Mutations in a minibinder against an archaeal tRNA-intron lyase

The starting design was a 64-residue minibinder modelled against an archaeal tRNA-intron lyase. Its second strand paired with a target strand, its second helix rested alongside, and an acidic loop reached toward basic residues on the target. All structures and outcomes here were computed from a model's assessment of the interface, and none was measured.

Target sequence: MEETDTSLAAKFLEAGMGFGQGGSVLFHPLEAAYLAKIGKTSFESFASAEKFAAAQEKKHRGFGFAFAVYFSIRKTGRLARPYAKEKDYFRVYAPGVGRLEQRPQQLVFLHPGKVPSLRTLEEQVKIAHLARLDLIVACGTEKEIKFYKVSAFNF

Starting design: LDLSEKQLKKIIKALKKTKKVGVVNVYDDDDDDPDYVVLSPSKKAKKEFIKYLEKELKELEENR

Predicted starting complex, target first:
């Protein structure tokens, strides 16, 4: 009631959340789940963030792990931006960055469970290199996430 | 905005289906696309956002 449509969109954009246009905000499902979990928004069709996340897991195996990683990164004060078309990655920004216009620093590759094969790691390092980002691999479980910084190196 | 034509069509359809404002969910779809969520604080903002998304969709279709 006290804020204009454009003020609300600017607020979320400053927090690195969603895509704002003319007072409306479009959220990736991870962003929406996060905002609902911390009490900043609610769902029309779901009673809780947990119910929404369960629905997403049915459509996309691994959503729960992705959300656990996303939440973990956000808790450090960093922005994380999911991709619309690439389900296994986040771009991650420096602590204290509040605007989407800043350059990301890391590419997080989501690989629930065991550490990826060497072939997979080589492929992901090349992807991160082409994007000019450091590669972080997130493995393990929702309850025990393990992060690895991975790089190729030549003498 | 890095959404596919399919994702844009899905979001536009969901927004037009309800007269409510606030959070609009896109779900009950058999595809594996993410279920994006739209927050529009007013009917005016929602109508403007639909027009914006339709423009984006038209541009994608023309550049195909």
């Amino acid at each position: 009631m006290e804020e204009t449509d454009t003020s609300l969109a600017a607020k979320f954009l400053e927090a690195g959340m969603g895509f704002g246009q003319g007072g409306s905000v479009l959220f990736h499902p991870l962003e929406a789940a996060y905002l609902a979990k911390i009490g900043k928004t609610s769902f029309e069709s779901f009673a809780s963030a947990e119910k929404f996340a369960a629905a997403q897991e049915k459509k996309h195996r691994g959503f729960g792990f992705a959300f656990a990683v996303y939440f973990s990164i956000r808790k450090t004060g960093r922005l994380a931006r999911p991709y619309a078309k690439e389900k296994d990655y986040f771009r991650v920004y420096a602590p204290g960055v509040g605007r989407l216009e800043q350059r990301p620093q890391q590419l997080v590759f989501l690989h629930p469970g065991k550490v990826p094969s060497l072939r997979t790691l080589e492929e992901q390092v090349k992807i991160a290199h082409l994007a000019r980002l450091d590669l972080i691999v997130a493995c393990g479980t929702e309850k025990e996430i393990k992060f690895y910084k991975v790089s190729a190196f030549n003498f | 905005l890095d959404l596919s034509e399919k994702q844009l069509k899905k979001i536009i359809k969901a927004l037009k289906k309800t007269k409510k404002v606030g959070v609009v969910n896109v779900y009950d779809d058999d595809d594996d696309d993410p279920d994006y969520v739209v927050l529009s604080p007013s009917k005016k903002a929602k109508k403007e956002f639909i027009k914006y998304l339709e423009k984006e969709l038209k541009e994608l279709e023309e550049n195909r």

Binder Val37 and Leu39 formed backbone hydrogen bonds with target Phe27 and Val25, respectively. Binder Tyr36 and Phe49 packed against target Leu26, and binder Asp35 formed a salt bridge with target Lys59. Each design below was made from, and compared with, the best design so far. All mutations were in the binder.

1. The first design carried D31N+D33Q in the acidic loop, where Asp31 had grazed target Lys59 and the backbone of Asp33 had hydrogen-bonded to target His60. Expected affinity was essentially unchanged, and the starting design was kept. Both new residues bonded to His60 through their backbones, which may explain why removing these charges mattered little.

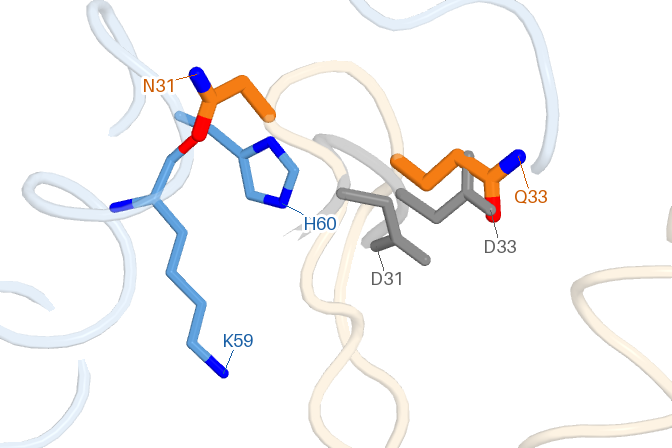
D31N+D33Q near target Lys59 and His60, with the old binder laid onto the new pose, old side chains in gray, new ones in orange and target residues in blue. Only one of the repeated predictions is pictured each time, with dashes for its possible hydrogen bonds; the text follows the consensus of the predictions, so the two can differ.

2. V23L+D29E+Y36I altered two loops and the second strand. Val23 had lightly touched target Thr41 through Glu44, Asp29 had brushed target Lys59, and Tyr36 had covered target Leu26 through Pro29 and Ala84. A large reduction in affinity was expected. Leu23 gained packing and backbone bonds around target Ser42, Glu29 remained peripheral, and Ile36 retained only Leu26. The contacts did not establish which mutation was responsible.

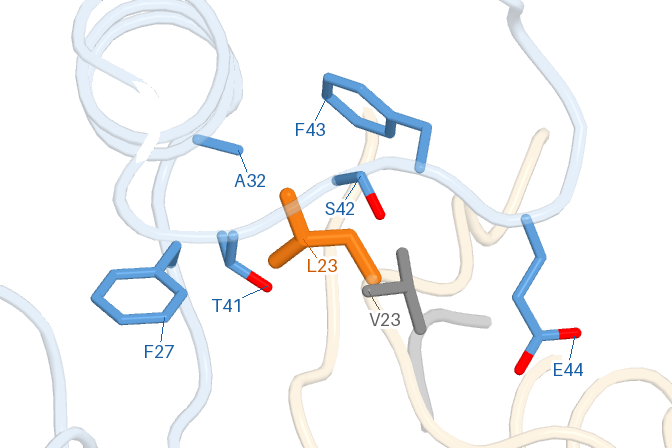
V23L with target Phe27, Ala32 and Thr41 through Glu44.

3. Before S42D+A45V, loop residue Ser42 had hydrogen-bonded to target Asp5, and the backbone of Ala45, in the second helix, to target Ser24. The pair was expected to reduce affinity. Both bonds disappeared, although Val45 packed on target Gly23 and Ser24. Asp42 made no steady contact, possibly because Asp5 repelled it.

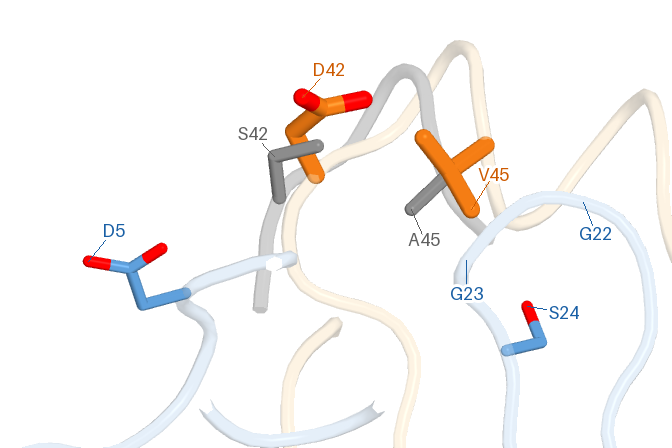
S42D+A45V with target Asp5, Gly22, Gly23 and Ser24.

4. Near the N-terminus, L3R+K10L replaced Leu3, which had packed on target Leu26, and Lys10, a first-helix residue without a steady partner. Expected affinity fell sharply. Arg3 lay against target Ala84 instead, Leu10 found no partner, and binder Tyr36 lost much of its packing. Putting a charge in place of hydrophobic cover for Leu26 may have contributed.

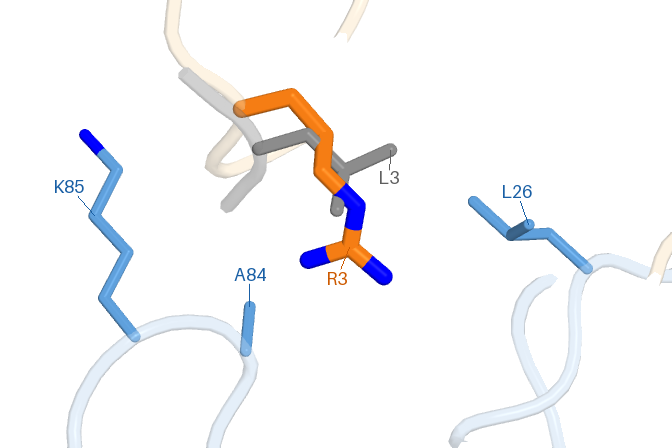
L3R with target Leu26, Ala84 and Lys85.

5. D31Q+S42R changed two loop residues: Asp31, at the edge of target Lys59, and Ser42, the hydrogen-bond partner of target Asp5. This design was expected to reduce affinity greatly. Yet Arg42 formed a salt bridge with Asp5, and the Gln31 backbone bonded to target His60. As in design 3, binder Leu39 lost contact with target Phe27, suggesting that larger residues at position 42 disturbed the neighboring strand regardless of charge.

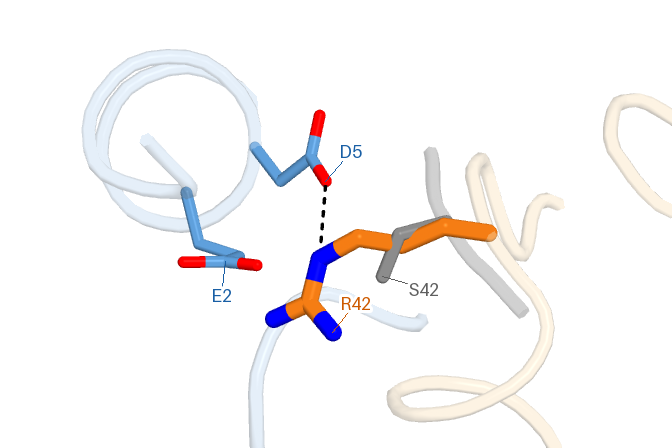
S42R with target Glu2 and Asp5.

6. I11F+V37I enlarged two hydrophobic residues. Ile11, in the first helix, had skimmed target Leu26, while Val37 had paired with target Phe27 and packed on Ala32 and Phe52. A reduction in affinity was expected. Phe11 added little, and Ile37 extended its packing to target Phe27 and Phe43, but binder Ser42 lost its bond to target Asp5. The extra bulk may have displaced other contacts.

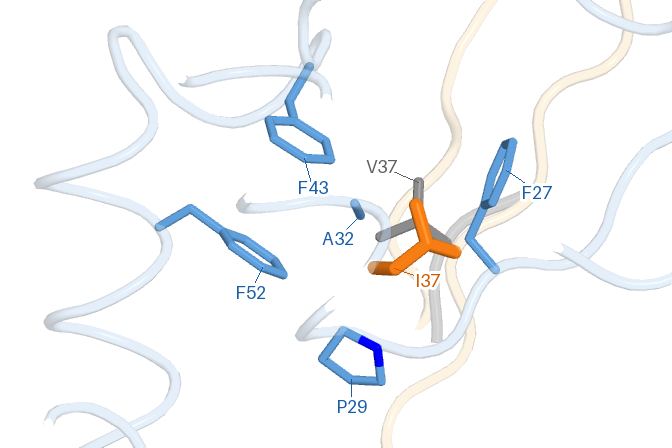
V37I with target Phe27, Pro29, Ala32, Phe43 and Phe52.

7. V23A+F49A shortened Val23, which had lain loosely beside target Thr41 through Glu44, and Phe49, which had packed from the second helix onto target Gln21, Ser24 and Leu26. The expected loss of affinity was large. Ala23 touched target Glu44, while Ala49 made only a backbone bond to target Gly22. Removing the ring probably left the target strand poorly covered.

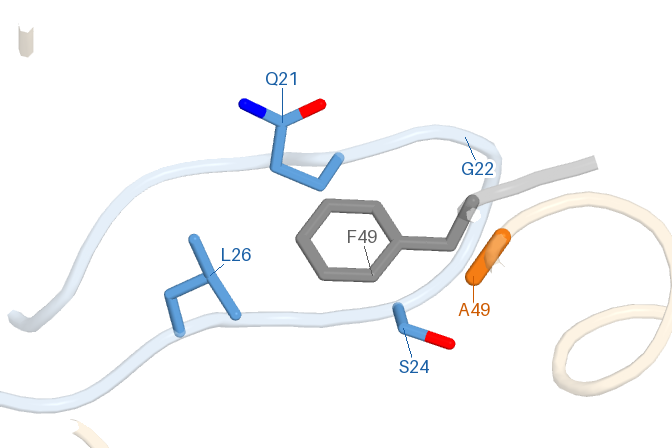
F49A with target Gln21, Gly22, Ser24 and Leu26.

8. V23L+L39V combined a mutation at the loosely engaged Val23 with one at Leu39, which had packed on target Phe12 and Phe27. The pair was expected to enhance affinity and became the best design so far. Leu23 packed on target Thr41. Val39 kept the strand pairing and the Phe27 contact, exchanging Phe12 for target Asp5 and Ala9. Valine's preference for strands may have helped, although neither mutation was tested alone.

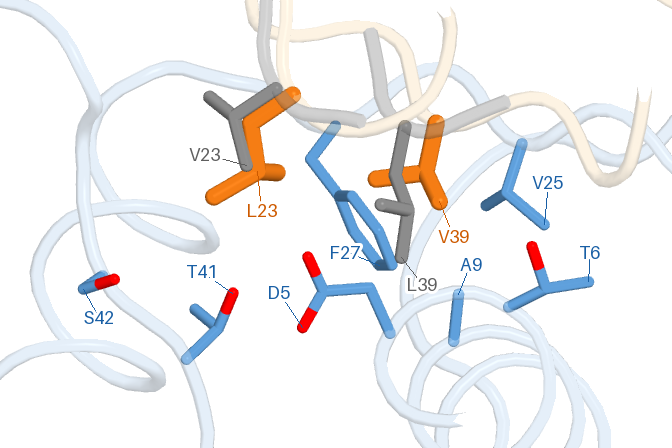
V23L+L39V with target Asp5, Ala9, Val25, Phe27 and Thr41.

9. K10R+F49M changed Lys10, still without a steady partner, and Phe49, which rested on target Gln21, Ser24 and Leu26. Affinity was expected to drop substantially. Arg10 remained unengaged, and Met49 kept Gln21 and Ser24 but lost Leu26. A flexible chain was probably a poor substitute for the broad aromatic ring.

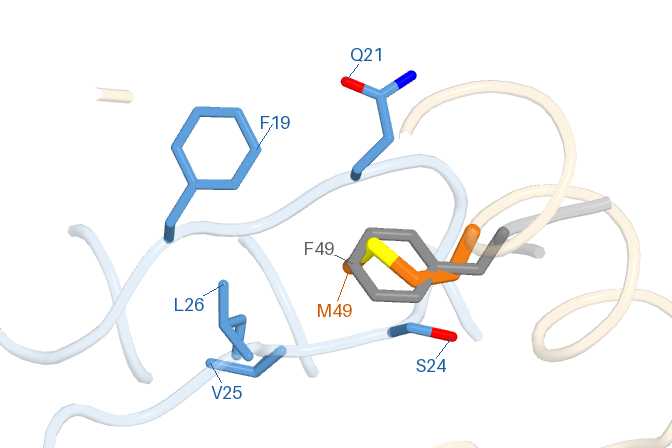
F49M with target Phe19, Gln21, Ser24, Val25 and Leu26.

10. In D32L+D33W+V38E, the replaced loop aspartates had engaged target Lys87, Asp32 through its backbone and Asp33 through a salt bridge. Val38 had lightly contacted target Val25 and Leu26. The combination was expected to reduce affinity severely, and the model could not place the binder with confidence. Removing loop charges and introducing one beside a hydrophobic strand were both plausible causes.

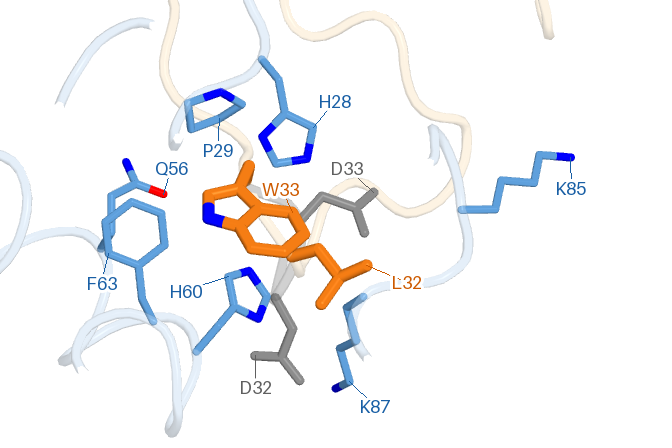
D32L+D33W with target His28, Pro29, His60, Lys85 and Lys87.

11. N25A+D32N+V39L affected Asn25, a first-strand residue bordering target Phe43, Ser45, Phe46 and Phe52; Asp32, whose backbone had bonded to target Lys87; and Val39, on target Asp5, Ala9 and Phe27. A steep decline in affinity was expected. Ala25 only grazed Phe52, Asn32 had no steady partner, and Leu39 resumed its original packing. Reversing L39V may have contributed, as may the loss of polar contacts elsewhere.

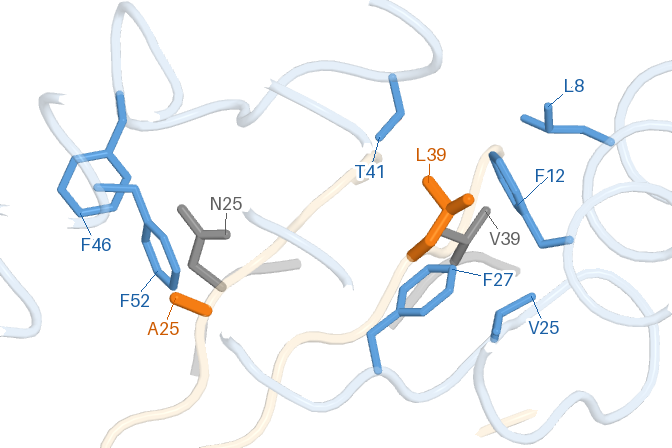
N25A+V39L with target Phe12, Val25, Phe27 and Phe52.

12. N25D+Y52R introduced charges at Asn25, on the fringe of the target phenylalanines, and Tyr52, which had packed from the second helix on target Phe19 and Gln21. Expected affinity was much lower. Asp25 hydrogen-bonded to target Ser45 and Arg52 to Gln21, but position 52 no longer covered Phe19. The new bonds probably did not repay the cost of placing charges near aromatic surfaces.

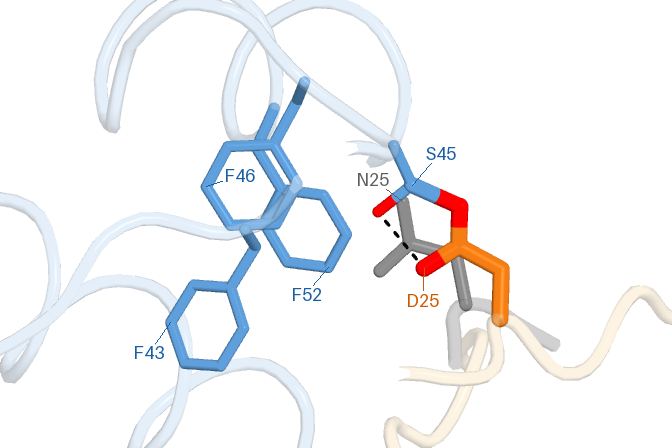
N25D with target Phe43, Ser45, Phe46 and Phe52.

13. D28S+Y36I+V39Y changed Asp28, whose backbone had bonded to target Lys59; Tyr36, which had spanned target Leu26 through Pro29; and Val39, on target Asp5, Ala9 and Phe27. Enhanced affinity was expected, making this the best design so far. The pose shifted, with Ser28 keeping the backbone bond and Ile36 touching only Leu26. Tyr39 packed on target Ala9, Phe12, Val25 and Phe27, and fuller occupation of this hydrophobic patch was a likely benefit. The design now held both V23L and Y36I, so the loss in design 2 presumably reflected D29E or the different sequence context.

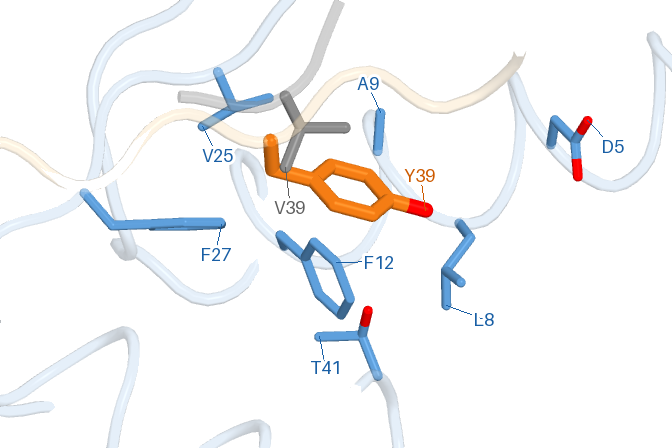
V39Y with target Ala9, Phe12, Val25 and Phe27.

14. With N25L+F49M, the mutations fell on Asn25, now against target Phe52, and Phe49, against target Gln21, Gly22, Ser24 and Leu26. They were expected to reduce affinity considerably. Leu25 contacted target Phe43 and Phe46, while Met49 again failed to reach Leu26. Every replacement of Phe49 had lost that contact and fared poorly, implicating the ring, although each had come with another mutation.

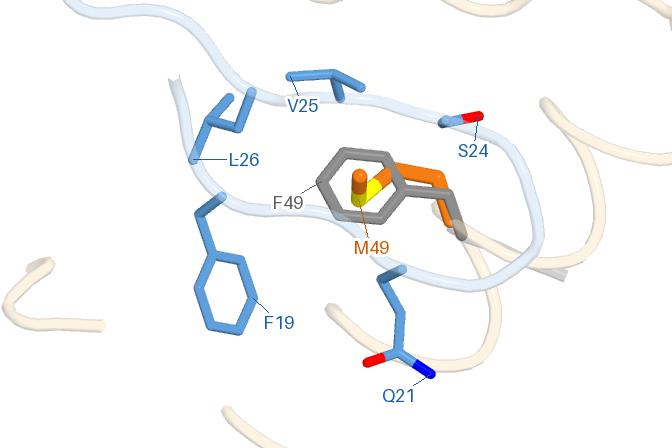
N25L+F49M at position 49, with target Gln21, Ser24 and Leu26 and the old binder laid onto the new pose.

15. D29S+V37D+Y39R replaced the unengaged Asp29 and both strand-pairing residues. Val37 had packed on target Phe27 and Ala32, and Tyr39 on the patch around target Phe12. A major loss of affinity was expected, and no reliable pose emerged. Burying charges against this hydrophobic surface was probably costly, and aspartate is also poorly suited to strands.

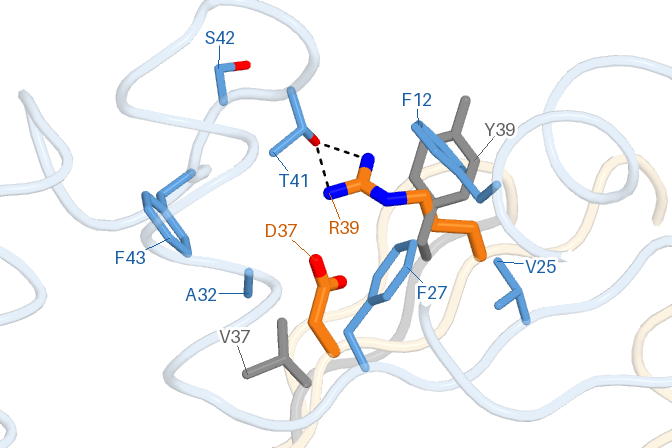
V37D+Y39R with target Phe12, Val25, Phe27 and Ala32.

16. Y27P+E48Y changed loop residue Tyr27, in marginal contact with target Phe46 and Lys59, and Glu48, a second-helix residue with no steady partner. This design was expected to enhance affinity and became the best design so far. Pro27 remained peripheral, Tyr48 packed on target Gly22, and binder Lys20 and Gly22 gained contacts with target Glu44. The ring may have usefully covered exposed glycine backbone, while proline may have stiffened the loop.

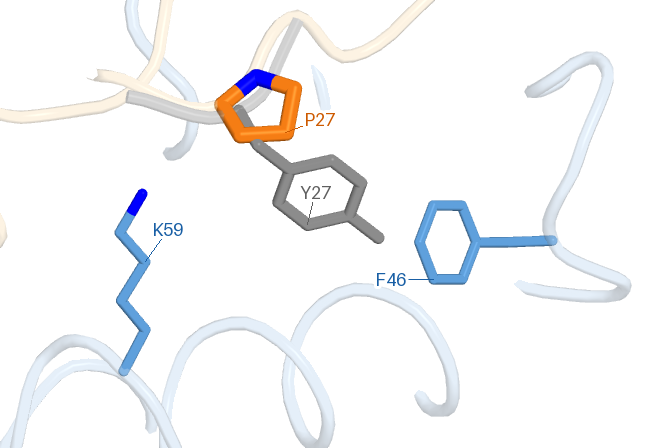
Y27P with target Phe46 and Lys59.

17. V21N+G22R altered the loop beside target Glu44, which Val21 had grazed and the Gly22 backbone had hydrogen-bonded. Affinity was expected to fall markedly. Asn21 bonded to target Asp5 and Thr41, and Arg22 to target Ser42, but Glu44 lost its contacts with binder Val24 and Lys46. Glycine may have permitted a backbone shape that suited this site.

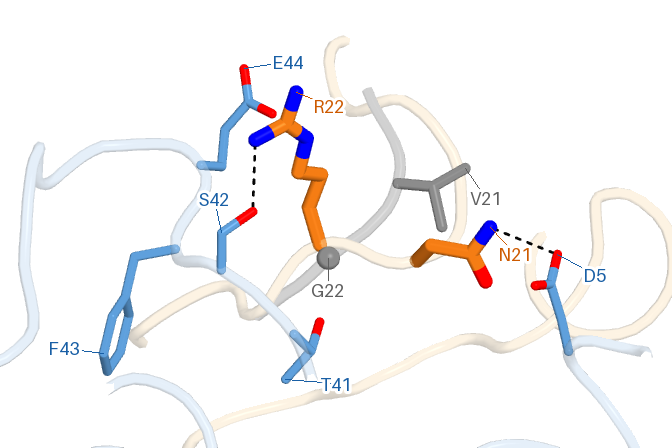
V21N+G22R with target Asp5 and Thr41 through Glu44.

18. I36V+P41I replaced Ile36, on target Leu26, and Pro41, a loop residue against target Asp5, Thr6 and Ala9. The expected result was a large reduction in affinity. Val36 kept its contact, but Ile41 lay on target Gly23 and Ser24 instead, and binder Gly22 and Lys46 lost their bonds to target Glu44. Proline had probably held the end of the strand against the target helix.

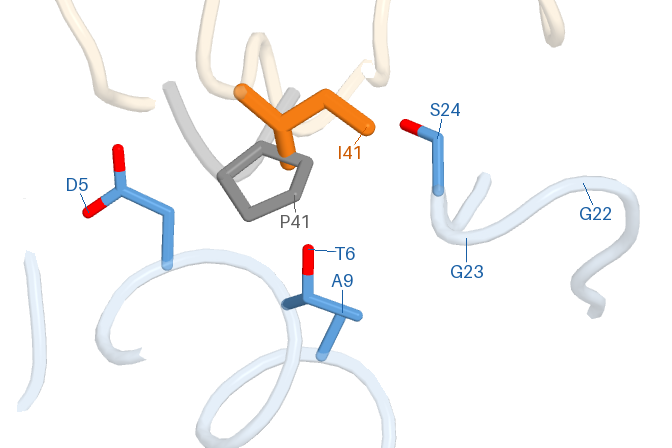
P41I with target Asp5, Thr6, Ala9, Gly23 and Ser24.

Design 16 was the best overall. It differed from the start by V23L+Y27P+D28S+Y36I+L39Y+E48Y, had a confidently modelled interface and was expected to bind with much greater affinity.

Final design: LDLSEKQLKKIIKALKKTKKVGLVNVPSDDDDDPDIVVYSPSKKAKKYFIKYLEKELKELEENR

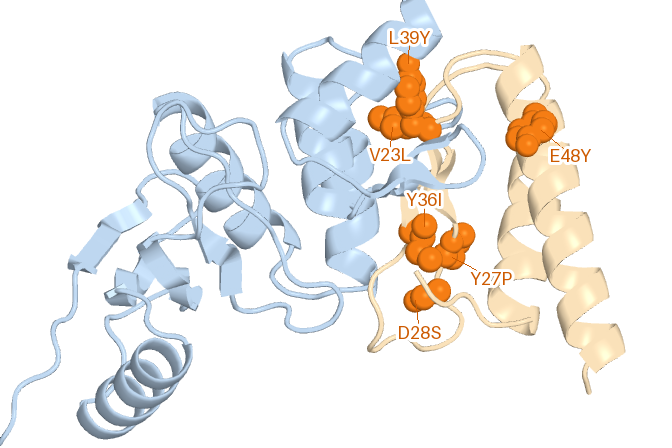
The whole final complex, with the target in pale blue, the binder in pale orange and side chains that differ from the start as orange spheres.

The predictions favored a binder that paired with target Val25 and Phe27 through uncharged, hydrophobic residues: valine at position 37 and tyrosine at 39, the latter reaching target Ala9 and Phe12. Binder Leu23 added packing around target Phe27 and Phe43. Aromatic rings at binder positions 48, 49 and 52 covered the region around target Gly22, with Phe49 extending to Leu26. The preferred loops kept binder Gly22 beside target Glu44, Pro41 against the first target helix, a small Ser42, and aspartates facing target Lys59 and Lys85.

Because mutations were always combined, these assignments remained inferences. Taken together, the predictions argued against charges in the pairing strand, loss of the Phe49 ring, replacement of Gly22 or Pro41, and new polar bonds gained at the expense of existing packing.